Student: A histidine sits on a strand in the middle of this site, with small residues nearby and charged ones farther out. The target is a Knr4/Smi1-like domain-containing protein from Flavobacteriales, and the binder is a 69-residue minibinder.

Target: MNNFILTEQVVTTLDVSNLEFEIGITLPEKYKEHILRFNGGCPDEKDCFKGKVIAHFYPIKYGKSPLEKTYDRIKDLLPNKFLNFAYDGGGNPFCFNLNDGINYGKIYYCPMDMGEVEPEFLANSFEEFMNGLTEDCDY

Starting design: LDEVLPLIAELNPKAQEEAEAALEIAKKEYDAFVKSMKEAGEYDEDEVNFFEAQLIFLMVQLIKRLRKQ

The two are predicted to dock like this:
């Protein structure tokens, strides 16, 4: 169980369904379960995956920069149906691939500081990603 | 930035002093950034919010390091 700090106000299943309707994309079930427990915020102790520090998860509905707004702003810079769910200290998003098919729900790192986005595969699912978080990126 | 105050309060007193000093610096940096953007006529709420998120990230990293001491 990963703990989160600095979370926004708790949301409901209706709020999550409204997000899916607004963006026109079905979200992975484990990610939706996560949002219902922790809306946004930062991973507490285990914030590292494959050398990348997860700074924040985007909240939905609440907060200064909710997912609804940030997705709308950056979606054209991402591959088709990639959805930003978190970001690192430089603002580079962690994304789901939400295209139908065998790649649905896979997670990529999408650095935006290099001009063109070249997604780096990280995990096969949100559950694998969350279970793979470790302490300290400096080994 | 005040969101981190409860996290700071959980630290030992020496660590609290260090974290509080860092928070004051971060607040000054935030205020200076906003002032600079307004004086340049470039104020953008999204950029201000992102800058604050970066400051919060740095504060959280410091707090996490201080917990281990």
């Amino acid at each position: 169980m990963n703990n989160f700090i600095l979370t926004e106000q708790v949301v409901t299943t209706l709020d999550v369904s409204n997000l899916e309707f607004e963006i026109g994309i079905t979200l992975p079930e484990k990610y939706k379960e996560h949002i219902l427990r922790f809306n946004g915020g930062c991973p507490d102790e285990k914030d590292c995956f494959k050398g990348k520090v997860i700074a924040h998860f985007y909240p939905i509905k609440y907060g200064k920069s909710p997912l609804e707004k940030t997705y709308d702003r950056i979606k054209d810079l991402l591959p088709n149906k990639f959805l930003n769910f978190a970001y690192d200290g430089g603002g580079n998003p962690f994304c789901f691939n939400l295209n139908d098919g065998i790649n649905y729900g896979k997670i990529y790192y999408c650095p935006m500081d290099m001009g063109e986005v070249e997604p780096e595969f990280l995990a096969n699912s949100f559950e694998e990603f969350m279970n793979g978080l470790t302490e300290d990126c400096d080994y | 930035l005040d969101e981190v105050l409860p996290l700071i309060a959980e630290l030992n007193p020496k660590a609290q002093e260090e974290a509080e000093a860092a928070l004051e610096i971060a607040k000054k940096e935030y205020d200076a950034f906003v002032k600079s953007m307004k004086e340049a006529g470039e104020y953008d709420e999204d950029e201000v919010n992102f800058f604050e998120a970066q400051l919060i990230f740095l504060m959280v990293q410091l707090i996490k390091r201080l917990r281990k001491q």

Tutor: That histidine is the target's H56, which hydrogen-bonds to the backbone of binder A53. Every structure and outcome here is a computed prediction, not a laboratory measurement.

Student: Does Q54M/V60E/K68D damage the interface?

Tutor: Yes, binding likely suffers badly, and no reliable pose emerges. In the binder's third helix, Q54 grazes target G89, V60 rests on target I5, and K68 pairs with target D136. The mutations put acids against both a hydrophobic side chain and another acid, and either may be costly.

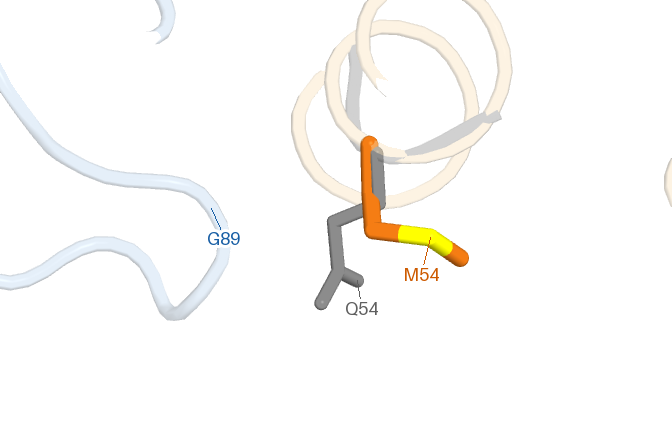
Q54M near target G89, laid onto the earlier pose, with the old side chain gray, the new one orange and the target blue. Each close-up shows one of several predicted models, with close polar atoms joined by dashes; the description keeps to bonds found in a majority of the models.

Student: What is the expected effect of K64L/K68R?

Tutor: It is expected to diminish binding. Binder K64 hydrogen-bonds to the backbone of target P43 and D44 and forms a salt bridge with D47. Leucine can do neither and only leans on D44. R68 stays positive but loses the bridge to target D136.

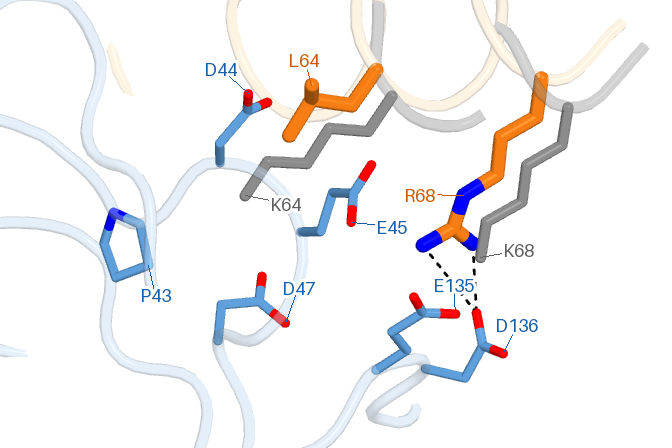
K64L/K68R with target P43, D44, D47 and D136.

Student: Does E17K/K27R impair binding?

Tutor: No, predicted binding is left intact. Both positions lie in the second helix, without lasting target contact before or after. The starting sequence remains the working design.

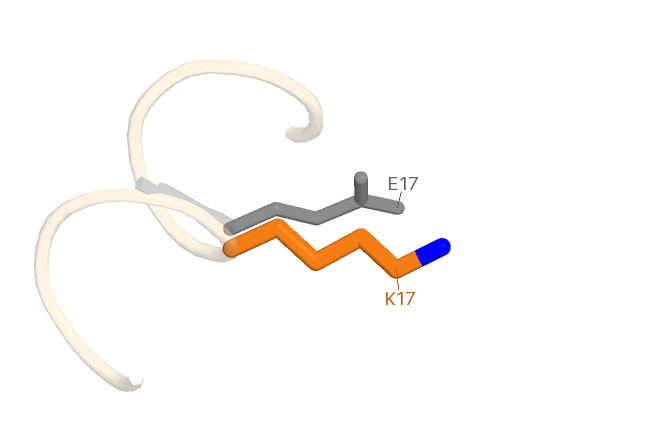
E17K, with no target residue close enough to draw.

Student: Would E3L/R67K/K68N be a stronger or a weaker candidate?

Tutor: Weaker, the prediction suggests. Position 3, in the first helix, only brushes target L6 either way. The binder loses the salt bridges from R67 to target D44 and from K68 to D136. Lysine at 67 keeps the charge, so reach or geometry may matter too.

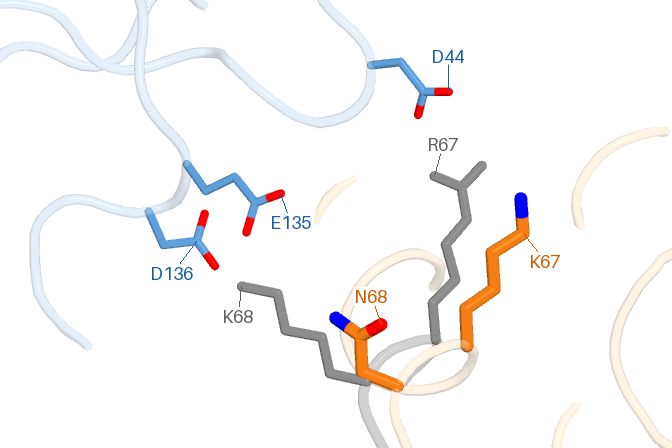
R67K/K68N with target D44 and D136.

Student: Does L7V/F57L/K64R harm the interface?

Tutor: Yes, predicted binding falls sharply, with no dependable pose. Binder L7 lies against target I5 and L6, while F57 covers V53, A55 and G89. Shrinking both may leave these patches underfilled, though the arginine's share is unknown.

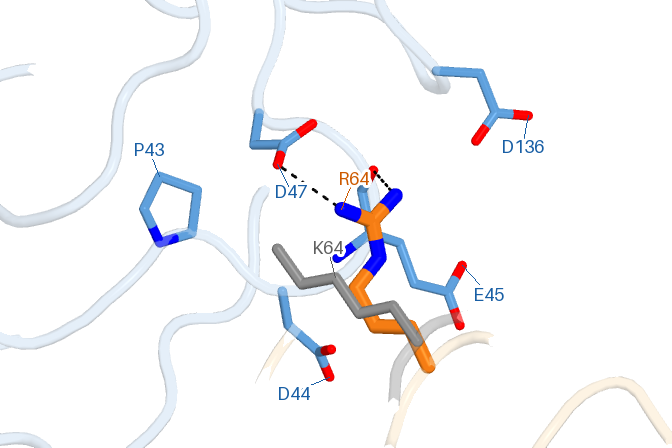
K64R with target P43, D44 and D47.

Student: What should I expect from A15S/E47A/F50L?

Tutor: Much weaker binding is expected, and the binder cannot be placed with confidence. Of these binder residues, only F50 steadily touches the target, at G90 and G91. Glycines leave backbone exposed for a flat ring to lie on, so F50L is the suspect, though it is not isolated.

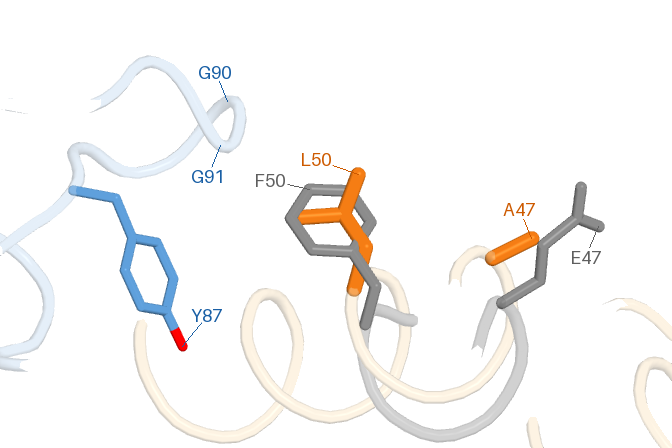
F50L/E47A with target Y87, G90 and G91.

Student: Is binding impaired by E3L/E52D?

Tutor: No, it is predicted to hold. The shorter aspartate loses the salt bridge to the target's K64, which suggests that bridge is dispensable. L3 again just brushes target L6, and binder A53 now rests against H56. Neither mutation is kept.

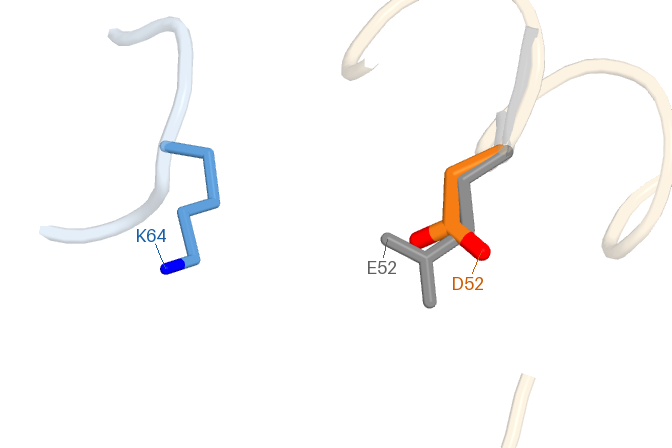
E52D with target K64.

Student: Is F57W/Q61V/K64R stronger or weaker?

Tutor: Stronger, by the prediction, and it becomes the working design. W57 keeps the phenylalanine's contacts and extends to target H56 and Y139. Where Q61 grazed target D47, V61 packs against Y139. R64 keeps the D47 bridge and the bond to D44's backbone, giving up P43 but gaining a hydrogen bond to Y139. All three engage that tyrosine, so the credit cannot be divided yet.

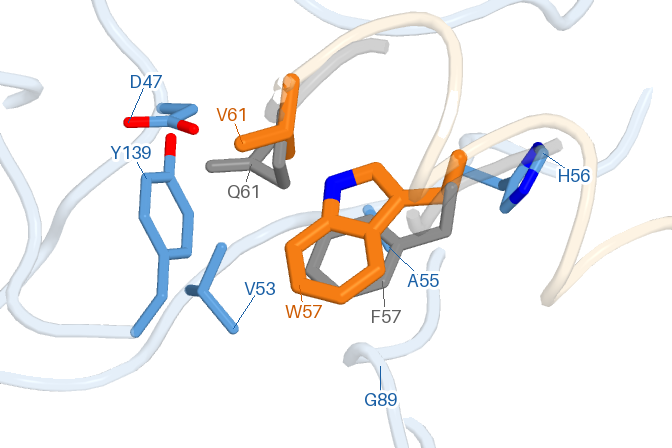
F57W/Q61V with target V53, A55, H56, G89 and Y139.

Student: Does A53Q/W57F damage this interface?

Tutor: Yes, binding likely suffers. Q53 adds a hydrogen bond to target H56, but the smaller ring at 57 no longer reaches H56 or G89. The new bond apparently does not repay the lost coverage.

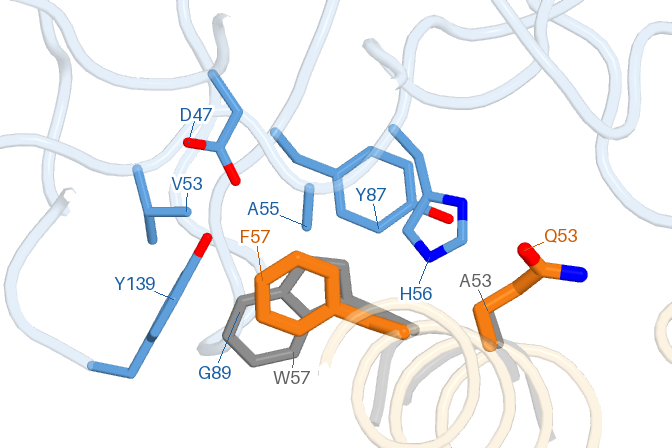
W57F/A53Q with target V53, A55, H56, G89 and Y139.

Student: What is the expected effect of N49L/F50N/A53R?

Tutor: Binding is expected to decline. L49 still touches target K64, and R53 keeps alanine's contacts with H56. But N50 abandons target Y87, G90 and G91, again suggesting that this surface favors a ring. Binder R67 also loses a bridge to target E45.

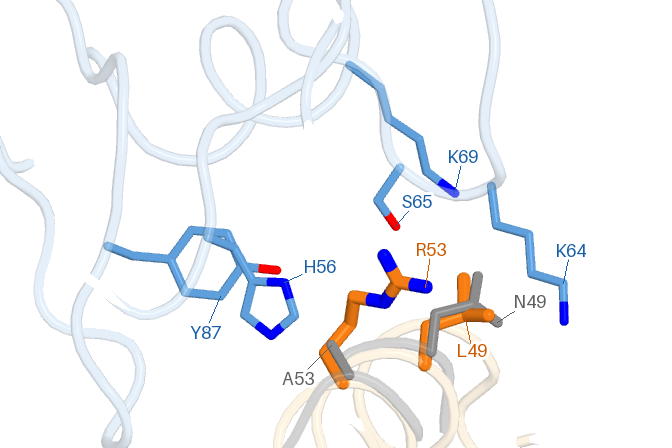
A53R/N49L with target H56, K64 and Y87.

Student: Does L7V/V60M/R64K impair binding?

Tutor: Yes, in the prediction it does. V7 loses target I5 and scarcely reaches L6, although M60 now spans both. Binder K64 retains the links to target D47 and Y139, while its backbone partner shifts from D44 to E45. Lost packing at 7 is a plausible cause.

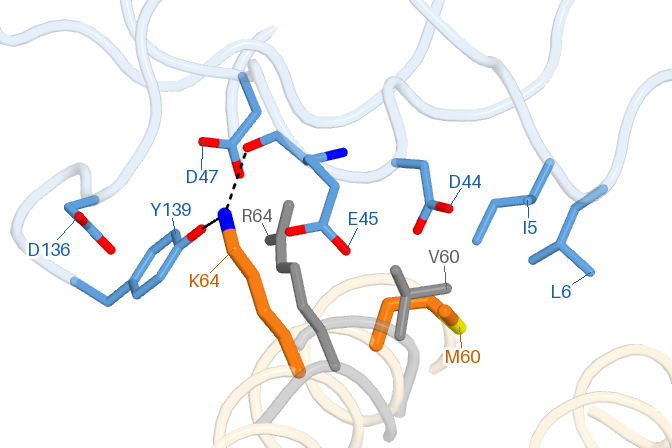
R64K/V60M with target I5, L6, D47 and Y139.

Student: Would D46Y/E52G make a stronger or a weaker candidate?

Tutor: It is predicted to be weaker. Binder D46 pairs with K69 and R73 on a target helix, whereas tyrosine merely lies against T70 and R73. Glycine drops the bridge to target K64 and may loosen the binder's helix. The R67 bridge to target E45 also goes.

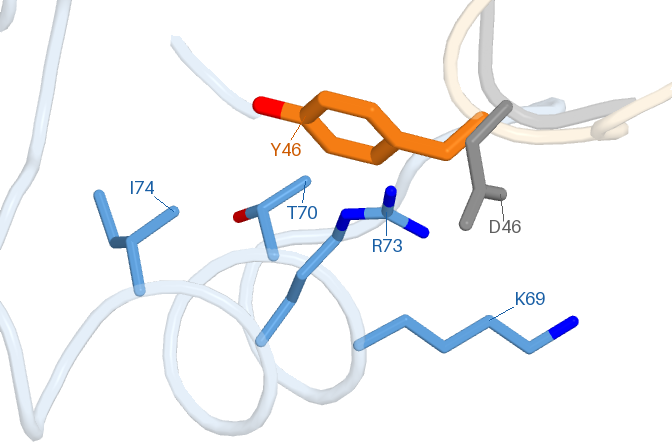
D46Y with target K69, T70 and R73.

Student: Does I56T/R64K hurt the interface?

Tutor: No, it likely benefits binding, and both mutations enter the working design. Binder K64 gives up target Y139 but bonds to the backbone of both P43 and D44, keeping the D47 bridge. Position 56 stops grazing target H56 and still only brushes L6, while binder E3 settles onto L6. R64K also appeared in a weaker variant, so it cannot simply take the credit.

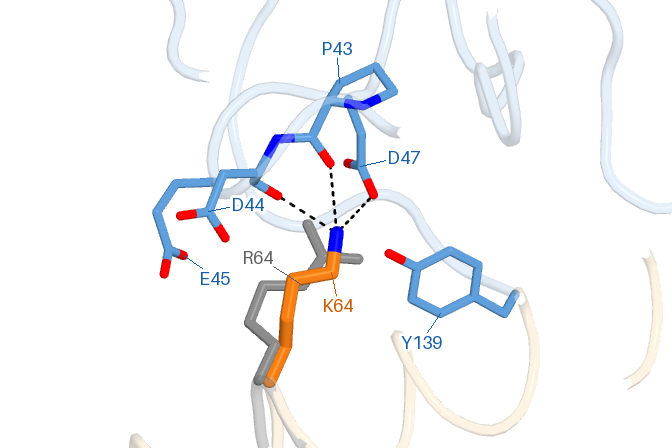
R64K with target P43, D44, D47 and Y139.

Student: What effect is expected from E3R/D46E/W57F?

Tutor: It is expected to reduce binding. R3 gains backbone bonds to target L6 and T7 and a salt bridge to E8. However, E46 trades the target K69 bridge for a hydrogen bond to S65, and F57 lets go of H56 and Y139. Both variants that undo the tryptophan fare worse, which suggests that it matters.

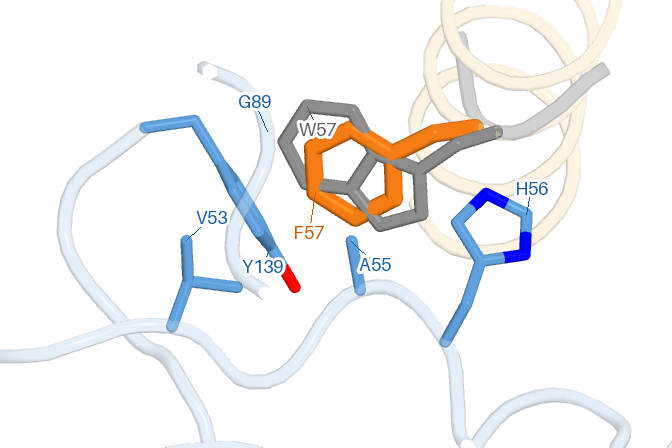
W57F with target V53, A55, H56, G89 and Y139.

Student: Does E3I/L7I impair binding?

Tutor: Yes, predicted binding is impaired. I3 touches target L6 as glutamate did, but I7 loses I5. Binder V60 picks up L6, and binder K64 loses its bond to P43. Isoleucine branches closer to the backbone than leucine and may fit less well here.

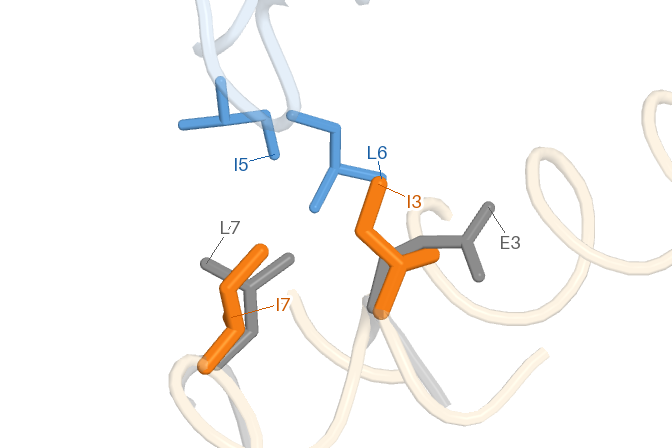
L7I/E3I with target I5 and L6.

Student: Is L7I/N49Y/A53F a stronger or a weaker candidate?

Tutor: Far weaker, as modelled. This time I7 keeps both target I5 and L6. Y49 loses asparagine's hydrogen bond to the backbone of target K64, and F53 keeps its bond to H56 while pressing on S65. The rings may crowd that loop, but the contacts do not explain so large a drop.

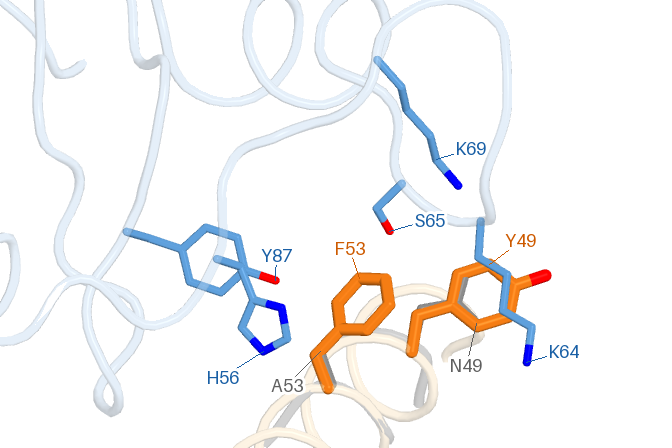
A53F/N49Y with target H56, K64 and S65.

Student: Does E3W/V61F/R67L damage the interface?

Tutor: Yes, binding likely suffers severely, with no trustworthy pose. In the working design, E3 rests on target L6, V61 fits against Y139, and R67 bridges to D44 and E45. Leucine cannot form those bridges, and the larger rings may not fit.

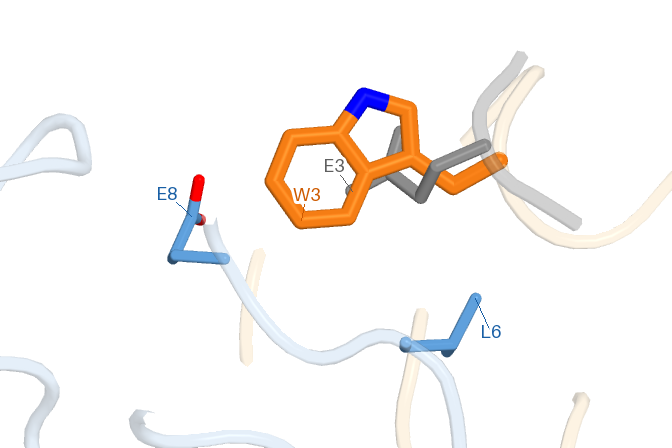
E3W with target L6 and E8.

Student: Which design is best overall?

Tutor: The one carrying I56T/F57W/Q61V, with binder K64 restored. Its predicted interface is confident, and it is expected to bind far better than the start.

Final design: LDEVLPLIAELNPKAQEEAEAALEIAKKEYDAFVKSMKEAGEYDEDEVNFFEAQLTWLMVVLIKRLRKQ

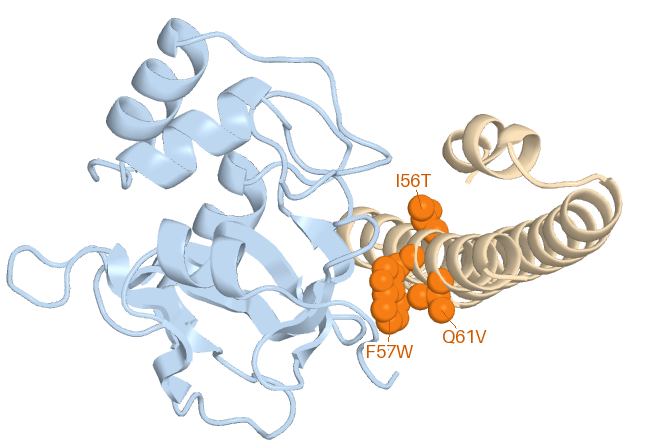
The final complex, with the target pale blue, the binder pale orange and the side chains that differ from the start as orange spheres.

Student: What does this target want from a binder?

Tutor: The predictions favor a third helix with an aromatic center: W57 across target V53, A55, H56, G89 and Y139, F50 on Y87 and G91, and a compact V61 beside Y139. Binder L7 and V60 cover the hydrophobic patch at target I5 and L6. A small A53 and a polar N49 suit target H56 and the K64 loop.

Around that center they favor complementary charges: binder D46 facing target K69 and R73, and binder K64, R67 and K68 facing the acidic D47, D44, E45 and D136. They disfavor shrinking the rings at 50 and 57, replacing L7 with valine or isoleucine, enlarging 53, and removing those charges. Since the mutations come in groups, each preference is an inference.